A minibinder against the TipAS antibiotic-recognition domain

A tryptophan on the target lay where the binder's first and third helices came together, amid a largely aromatic and aliphatic surface. The target was a TipAS antibiotic-recognition domain-containing protein from Eubacteriales, and the binder had 75 residues. Every structure and binding change here was computed, and none was observed experimentally.

The target sequence was MGEDYWYTIVQLFLVFPMWIEEVDKKYGSGTSNFIGKALKAYLGDYEPKLDKLYKNLTADLSKNPLSKEAQEIISHIVDETQRQHEVLKVEVGENYWSYQADQYLSEPILIKTLDNKYGSGASKFIGEALKFYAKNNKNQL

The starting binder was MFDFLFYSYEENLVISYKLFLVLVEEYDLSEEEIVEFFAEKAEKKGGSKEAVKLFFDYILEEGKKYYDKLKKKKQ

Target residues go by letter and number, like that tryptophan, W19, and binder residues go by position. Each variant was made from the best design so far, the template, and compared with it.

Once F to I at position 2 was made, the predicted interaction was about the same. In the binder's opening loop, isoleucine kept phenylalanine's contact with L114 and also reached Y104, suggesting that a ring was dispensable here.

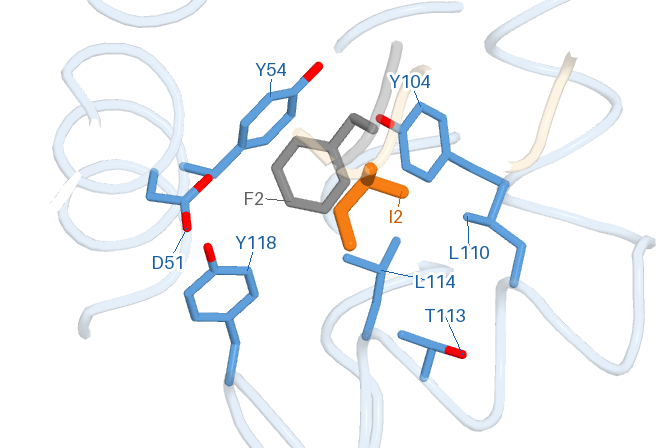
F to I at position 2 near the target's Y104 and L114, with the old side chain gray, the new one orange and target residues blue. Here and below, any dashes link polar atoms that lie close in one sampled model; a bond that most other predictions lack is treated as absent in the text.

Through A to G at position 42 and G to A at position 47, predicted affinity rose. Position 42, in the second helix, nearly lost touch with Y42, while the new methyl group at loop position 47 settled against A38. The pair may have improved the fit, though neither replacement was tested alone. This variant became the template.

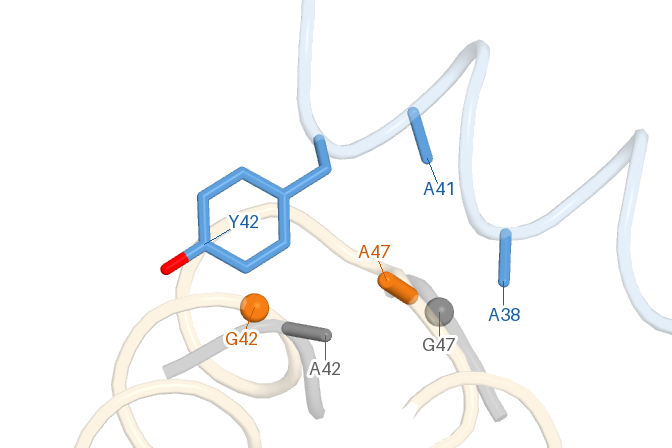
A to G at position 42 and G to A at position 47, with the target's A38, A41 and Y42.

The change L to R at position 13 loosened the modelled hold. In the template this first-helix leucine had no steady partner on the target, whereas arginine lay against W19. Contacts shifted elsewhere too, but bringing a charge into hydrophobic surroundings may have cost more than it gained.

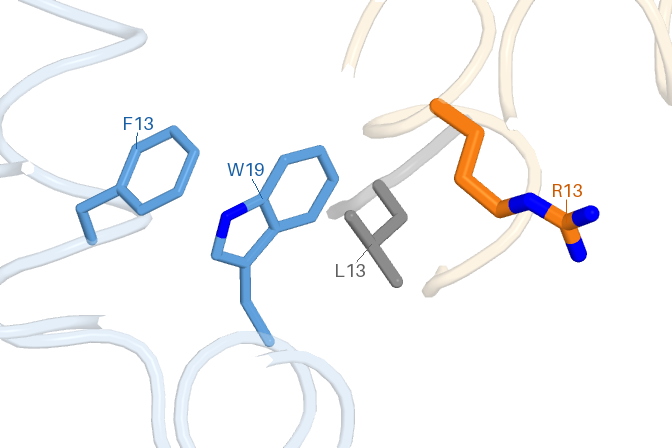
L to R at position 13, with the target's F13 and W19.

Applied to the template, L to N at position 54 strongly disfavored predicted binding. The leucine, in the third helix, had rested against Y27 and I35, and with asparagine the binder could not be placed reliably. A polar amide probably suited that greasy patch poorly.

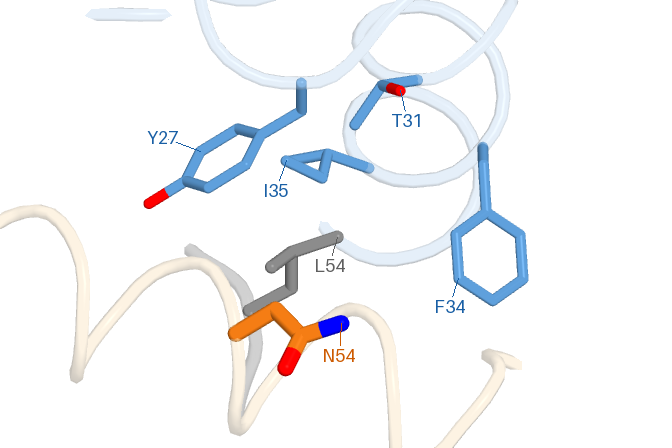
L to N at position 54, laid onto the earlier design's pose, with the target's Y27 and I35.

With L to I at position 19, the computed interaction was preserved. Both side chains met Y5, I9 and L88 from the first helix, so this hydrophobic spot seemed to accept a different branching pattern.

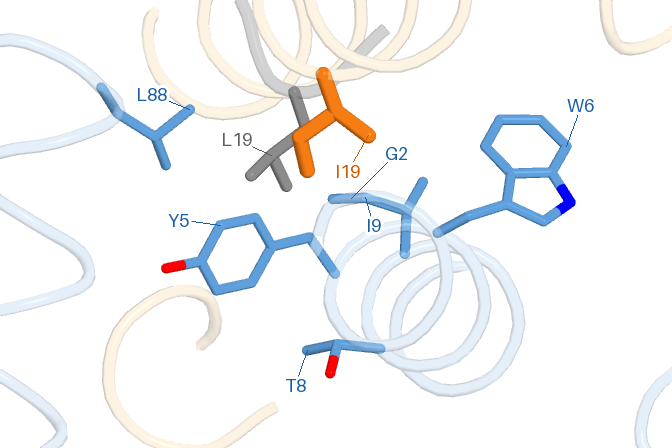
L to I at position 19, with the target's Y5, I9 and L88.

Through S to I at position 48 and E to Y at position 62, predicted affinity fell sharply, and no dependable pose emerged. The loop serine had touched F34, and the third-helix glutamate had formed a salt bridge with K26. Crowding at one site or losing the charge at the other could have been responsible.

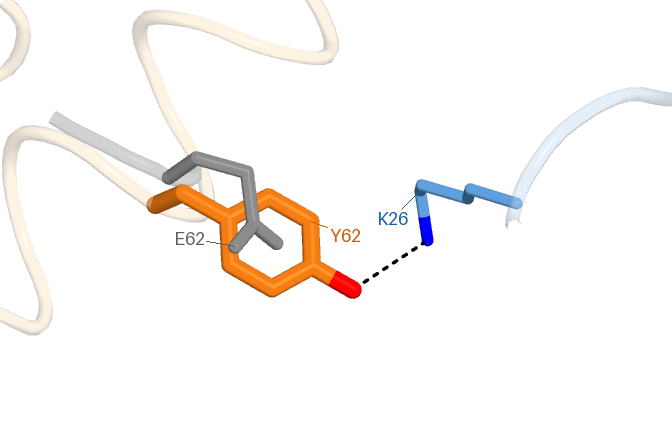
E to Y at position 62, with the target's K26.

The change A to W at position 51 left the modelled hold far looser. Alanine in the third helix had sat against F34. Tryptophan reached I35 and A38 as well, but positions 48 and 50 lost F34, as though the large ring had wedged its neighbors away.

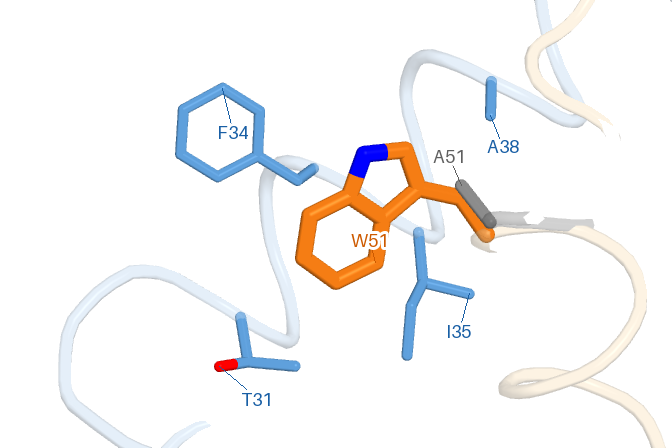
A to W at position 51, with the target's F34, I35 and A38.

Together, L to P at position 5 and S to F at position 16 disfavored predicted binding. Proline gave up the loop leucine's contacts with F16 and L110. In the first helix, phenylalanine added Y5 and W6 to serine's contact with I9. Either the loop's lost grip or the added bulk might explain the decline.

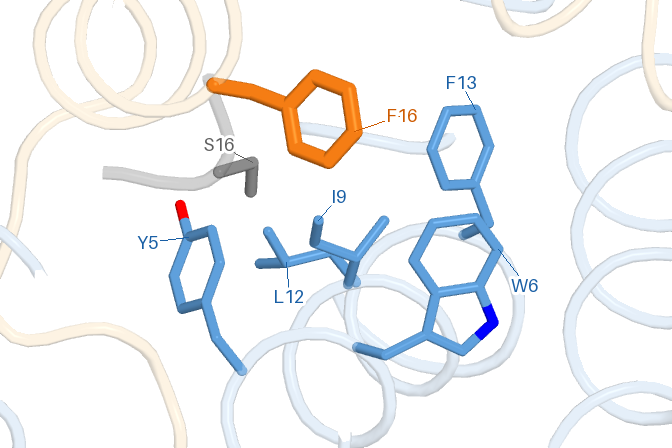
S to F at position 16, with the target's Y5, W6 and I9.

After F to M at position 2, the computed interaction was essentially unchanged. In this template phenylalanine had touched Y54, Y104, L114, K117 and Y118, yet methionine found no lasting partner. As with isoleucine, the position appeared to matter little.

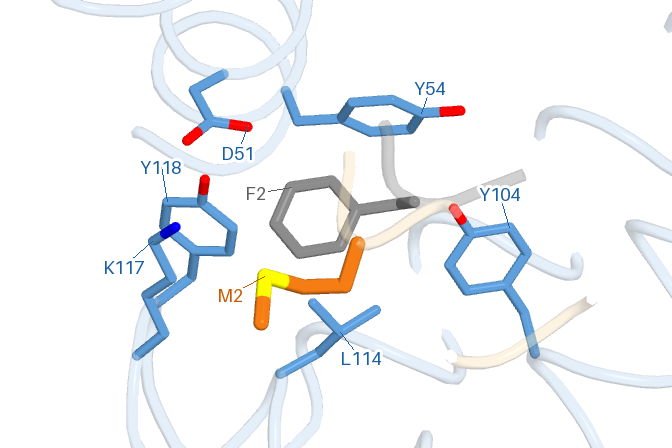
F to M at position 2, with the target's Y54, Y104, L114, K117 and Y118.

Through F to Y at position 6, predicted affinity held steady. The loop ring moved from Q100, Q103 and L110 to Y96 and Y99, apparently trading one resting place for a comparable one.

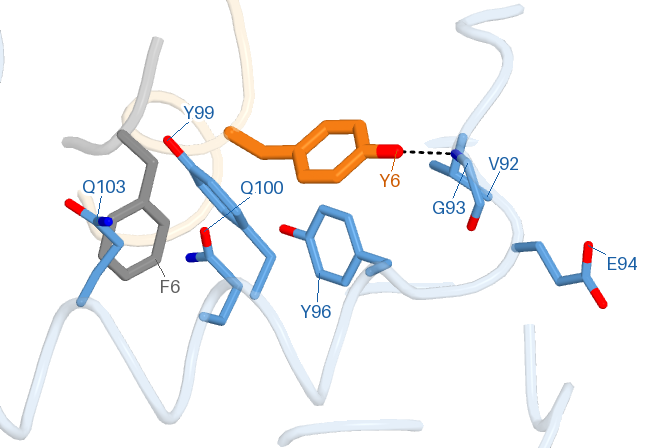
F to Y at position 6, with the target's Y96, Y99, Q100 and Q103.

The change E to K at position 50 left the modelled hold neither tighter nor looser. Glutamate, early in the third helix, had leaned on F34, which lysine only grazed. Neither that contact nor the sign of the charge seemed important.

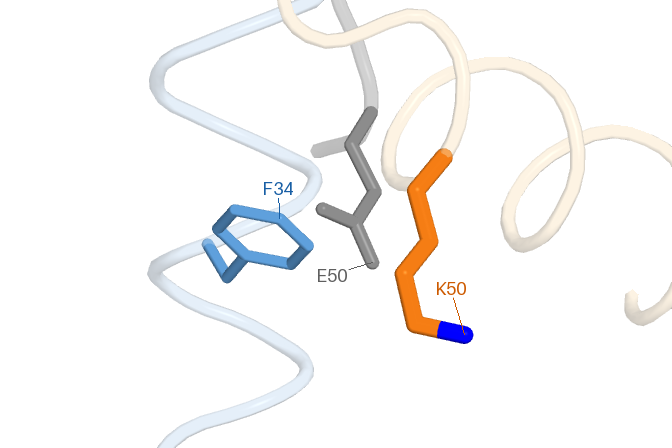
E to K at position 50, with the target's F34.

Applied to the template, M to Q at position 1 disfavored predicted binding. Glutamine kept methionine's contact with Q11 and added P48 and D51 at the tip of the chain. The contacts did not explain the loss.

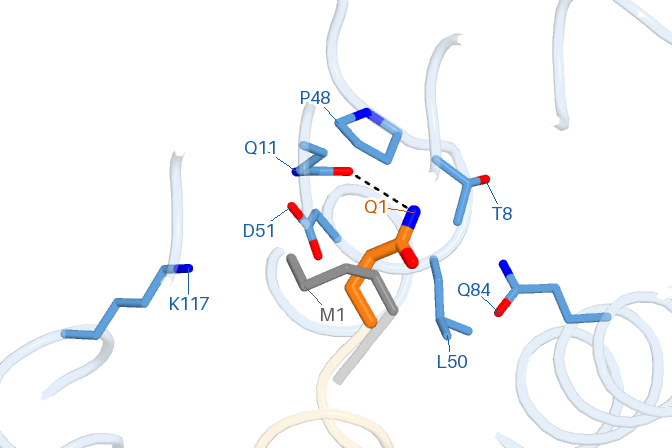
M to Q at position 1, with the target's Q11, P48 and D51.

Once L to V at position 19 and K to L at position 41 were made, the predicted interaction stayed level. The smaller valine still reached Y5, I9 and L88. Leucine, in the second helix, stayed against Y42 without lysine's salt bridge to E3, hinting that the bridge was expendable.

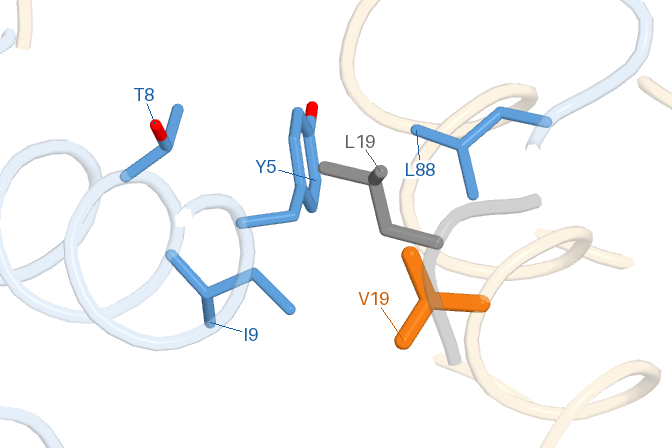
L to V at position 19, with the target's Y5, I9 and L88.

Through K to Y at position 41, expected affinity held steady. Tyrosine likewise kept Y42 and gave up the bridge to E3. Made alone, this replacement supported the idea that the position did not require a charge.

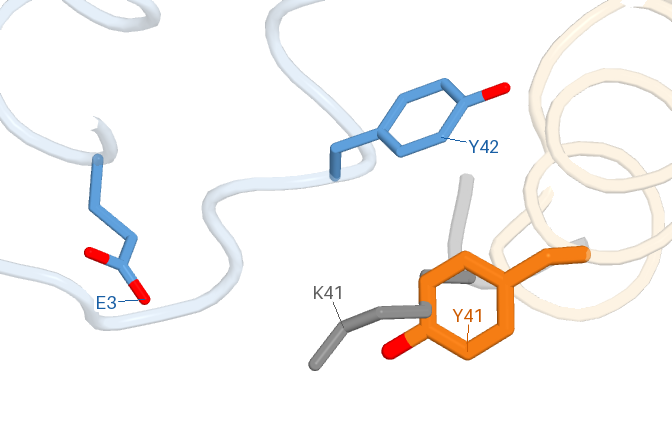
K to Y at position 41, with the target's E3 and Y42.

The changes L to F at position 23 and F to W at position 55 loosened the modelled hold. Position 23, in the first helix, still met G2 and W6, and position 55, in the third, still lay among W6, I9, F13, I35 and L39. Larger side chains found no new partners, so one or both may have overfilled the space.

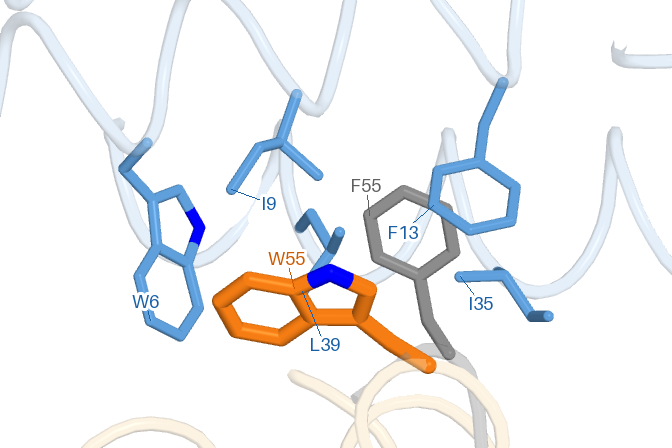
F to W at position 55, with the target's W6, I9, F13, I35 and L39.

Applied to the template, L to E at position 19 heavily disfavored predicted binding and left the pose uncertain. Isoleucine and valine had both been accommodated among Y5, I9 and L88, so the likely trouble was burying a carboxylate there.

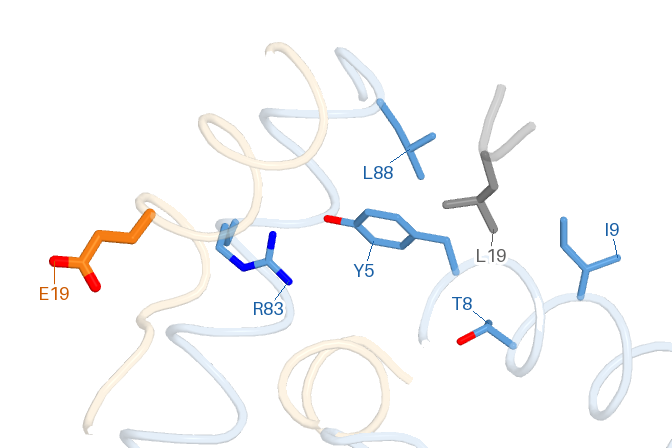
L to E at position 19, laid onto the earlier design's pose, with the target's Y5, I9 and L88.

Once Y to M at position 58 and E to K at position 62 were made, the computed interaction was badly undermined. In the third helix, methionine kept V23 and Y27 but exchanged K26 for F13. Lysine lost the salt bridge to K26, a residue it would tend to repel, and merely brushed Y27. Both variants lacking this glutamate had fared poorly, but each carried another replacement.

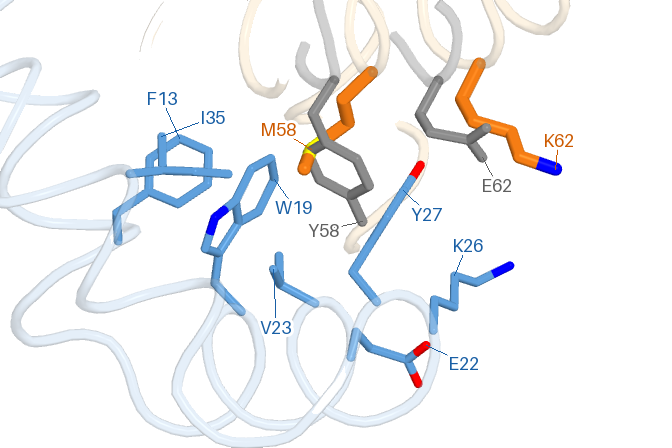
Y to M at position 58 and E to K at position 62, with the target's F13, V23, K26 and Y27.

Through K to R at position 41, predicted affinity rose. Arginine stayed on Y42 and lost the bridge to E3. Its flat, charged end can stack well on an aromatic ring, but that remained a guess, since leucine and tyrosine had reached the same partner without a gain. This variant became the template.

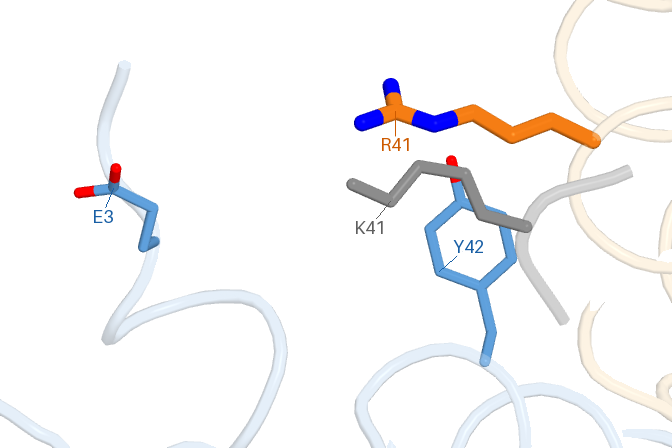
K to R at position 41, with the target's E3 and Y42.

The changes F to Q at position 6 and E to Q at position 50 loosened the modelled hold. The phenylalanine had lain among Y99, Q100, Q103, Y104 and L110, while glutamine kept only Q100 and hydrogen-bonded to Y96. Position 50 stayed on F34 and had tolerated lysine, making the lost ring the likelier, though unproven, cause.

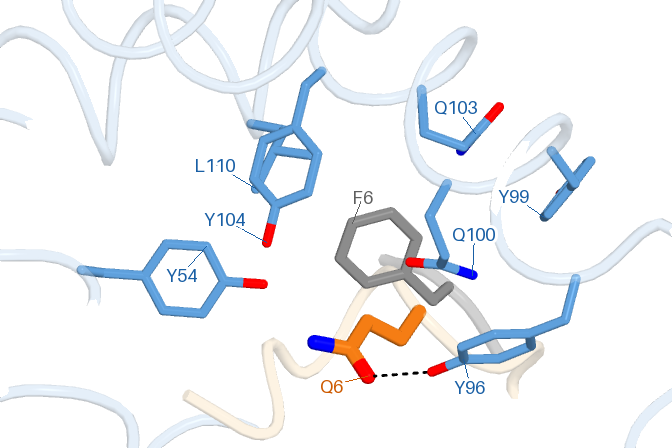
F to Q at position 6, with the target's Y96, Y99, Q100, Y104 and L110.

The best design carried K to R at position 41, A to G at position 42 and G to A at position 47. It was predicted to bind far better than the start, with a confidently modelled interface.

Its sequence was MFDFLFYSYEENLVISYKLFLVLVEEYDLSEEEIVEFFAERGEKKGASKEAVKLFFDYILEEGKKYYDKLKKKKQ

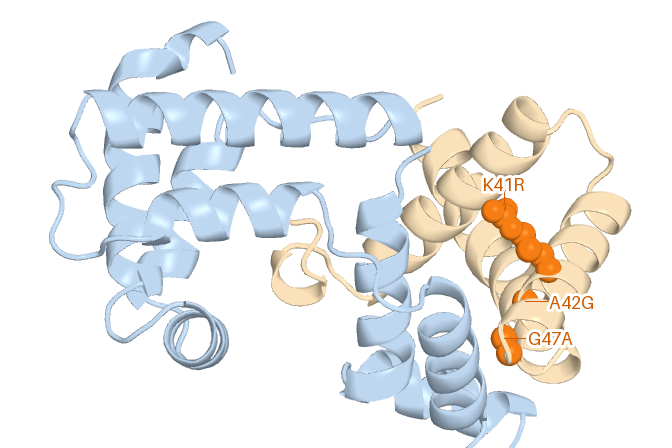
The whole final complex, with the target pale blue, the binder pale orange and the side chains that differ from the start as orange spheres.

The predictions favored a hydrophobic core of well-fitted side chains. That meant an aliphatic residue at position 19 near L88, leucine at position 54 against Y27 and I35, and a small residue at position 51 against F34. Less certainly, they favored phenylalanine at positions 6 and 55, with tyrosine also acceptable at 6, and tyrosine at position 58 beside glutamate at 62, facing K26. Around Y42 and A38 they preferred arginine at position 41, with glycine at 42 and alanine at 47 as a pair. Positions 2 and 50 were forgiving, while methionine did better than glutamine at position 1. What the predictions advised against was charge or polarity at positions 13, 19 and 54, and extra bulk where the fit was already close.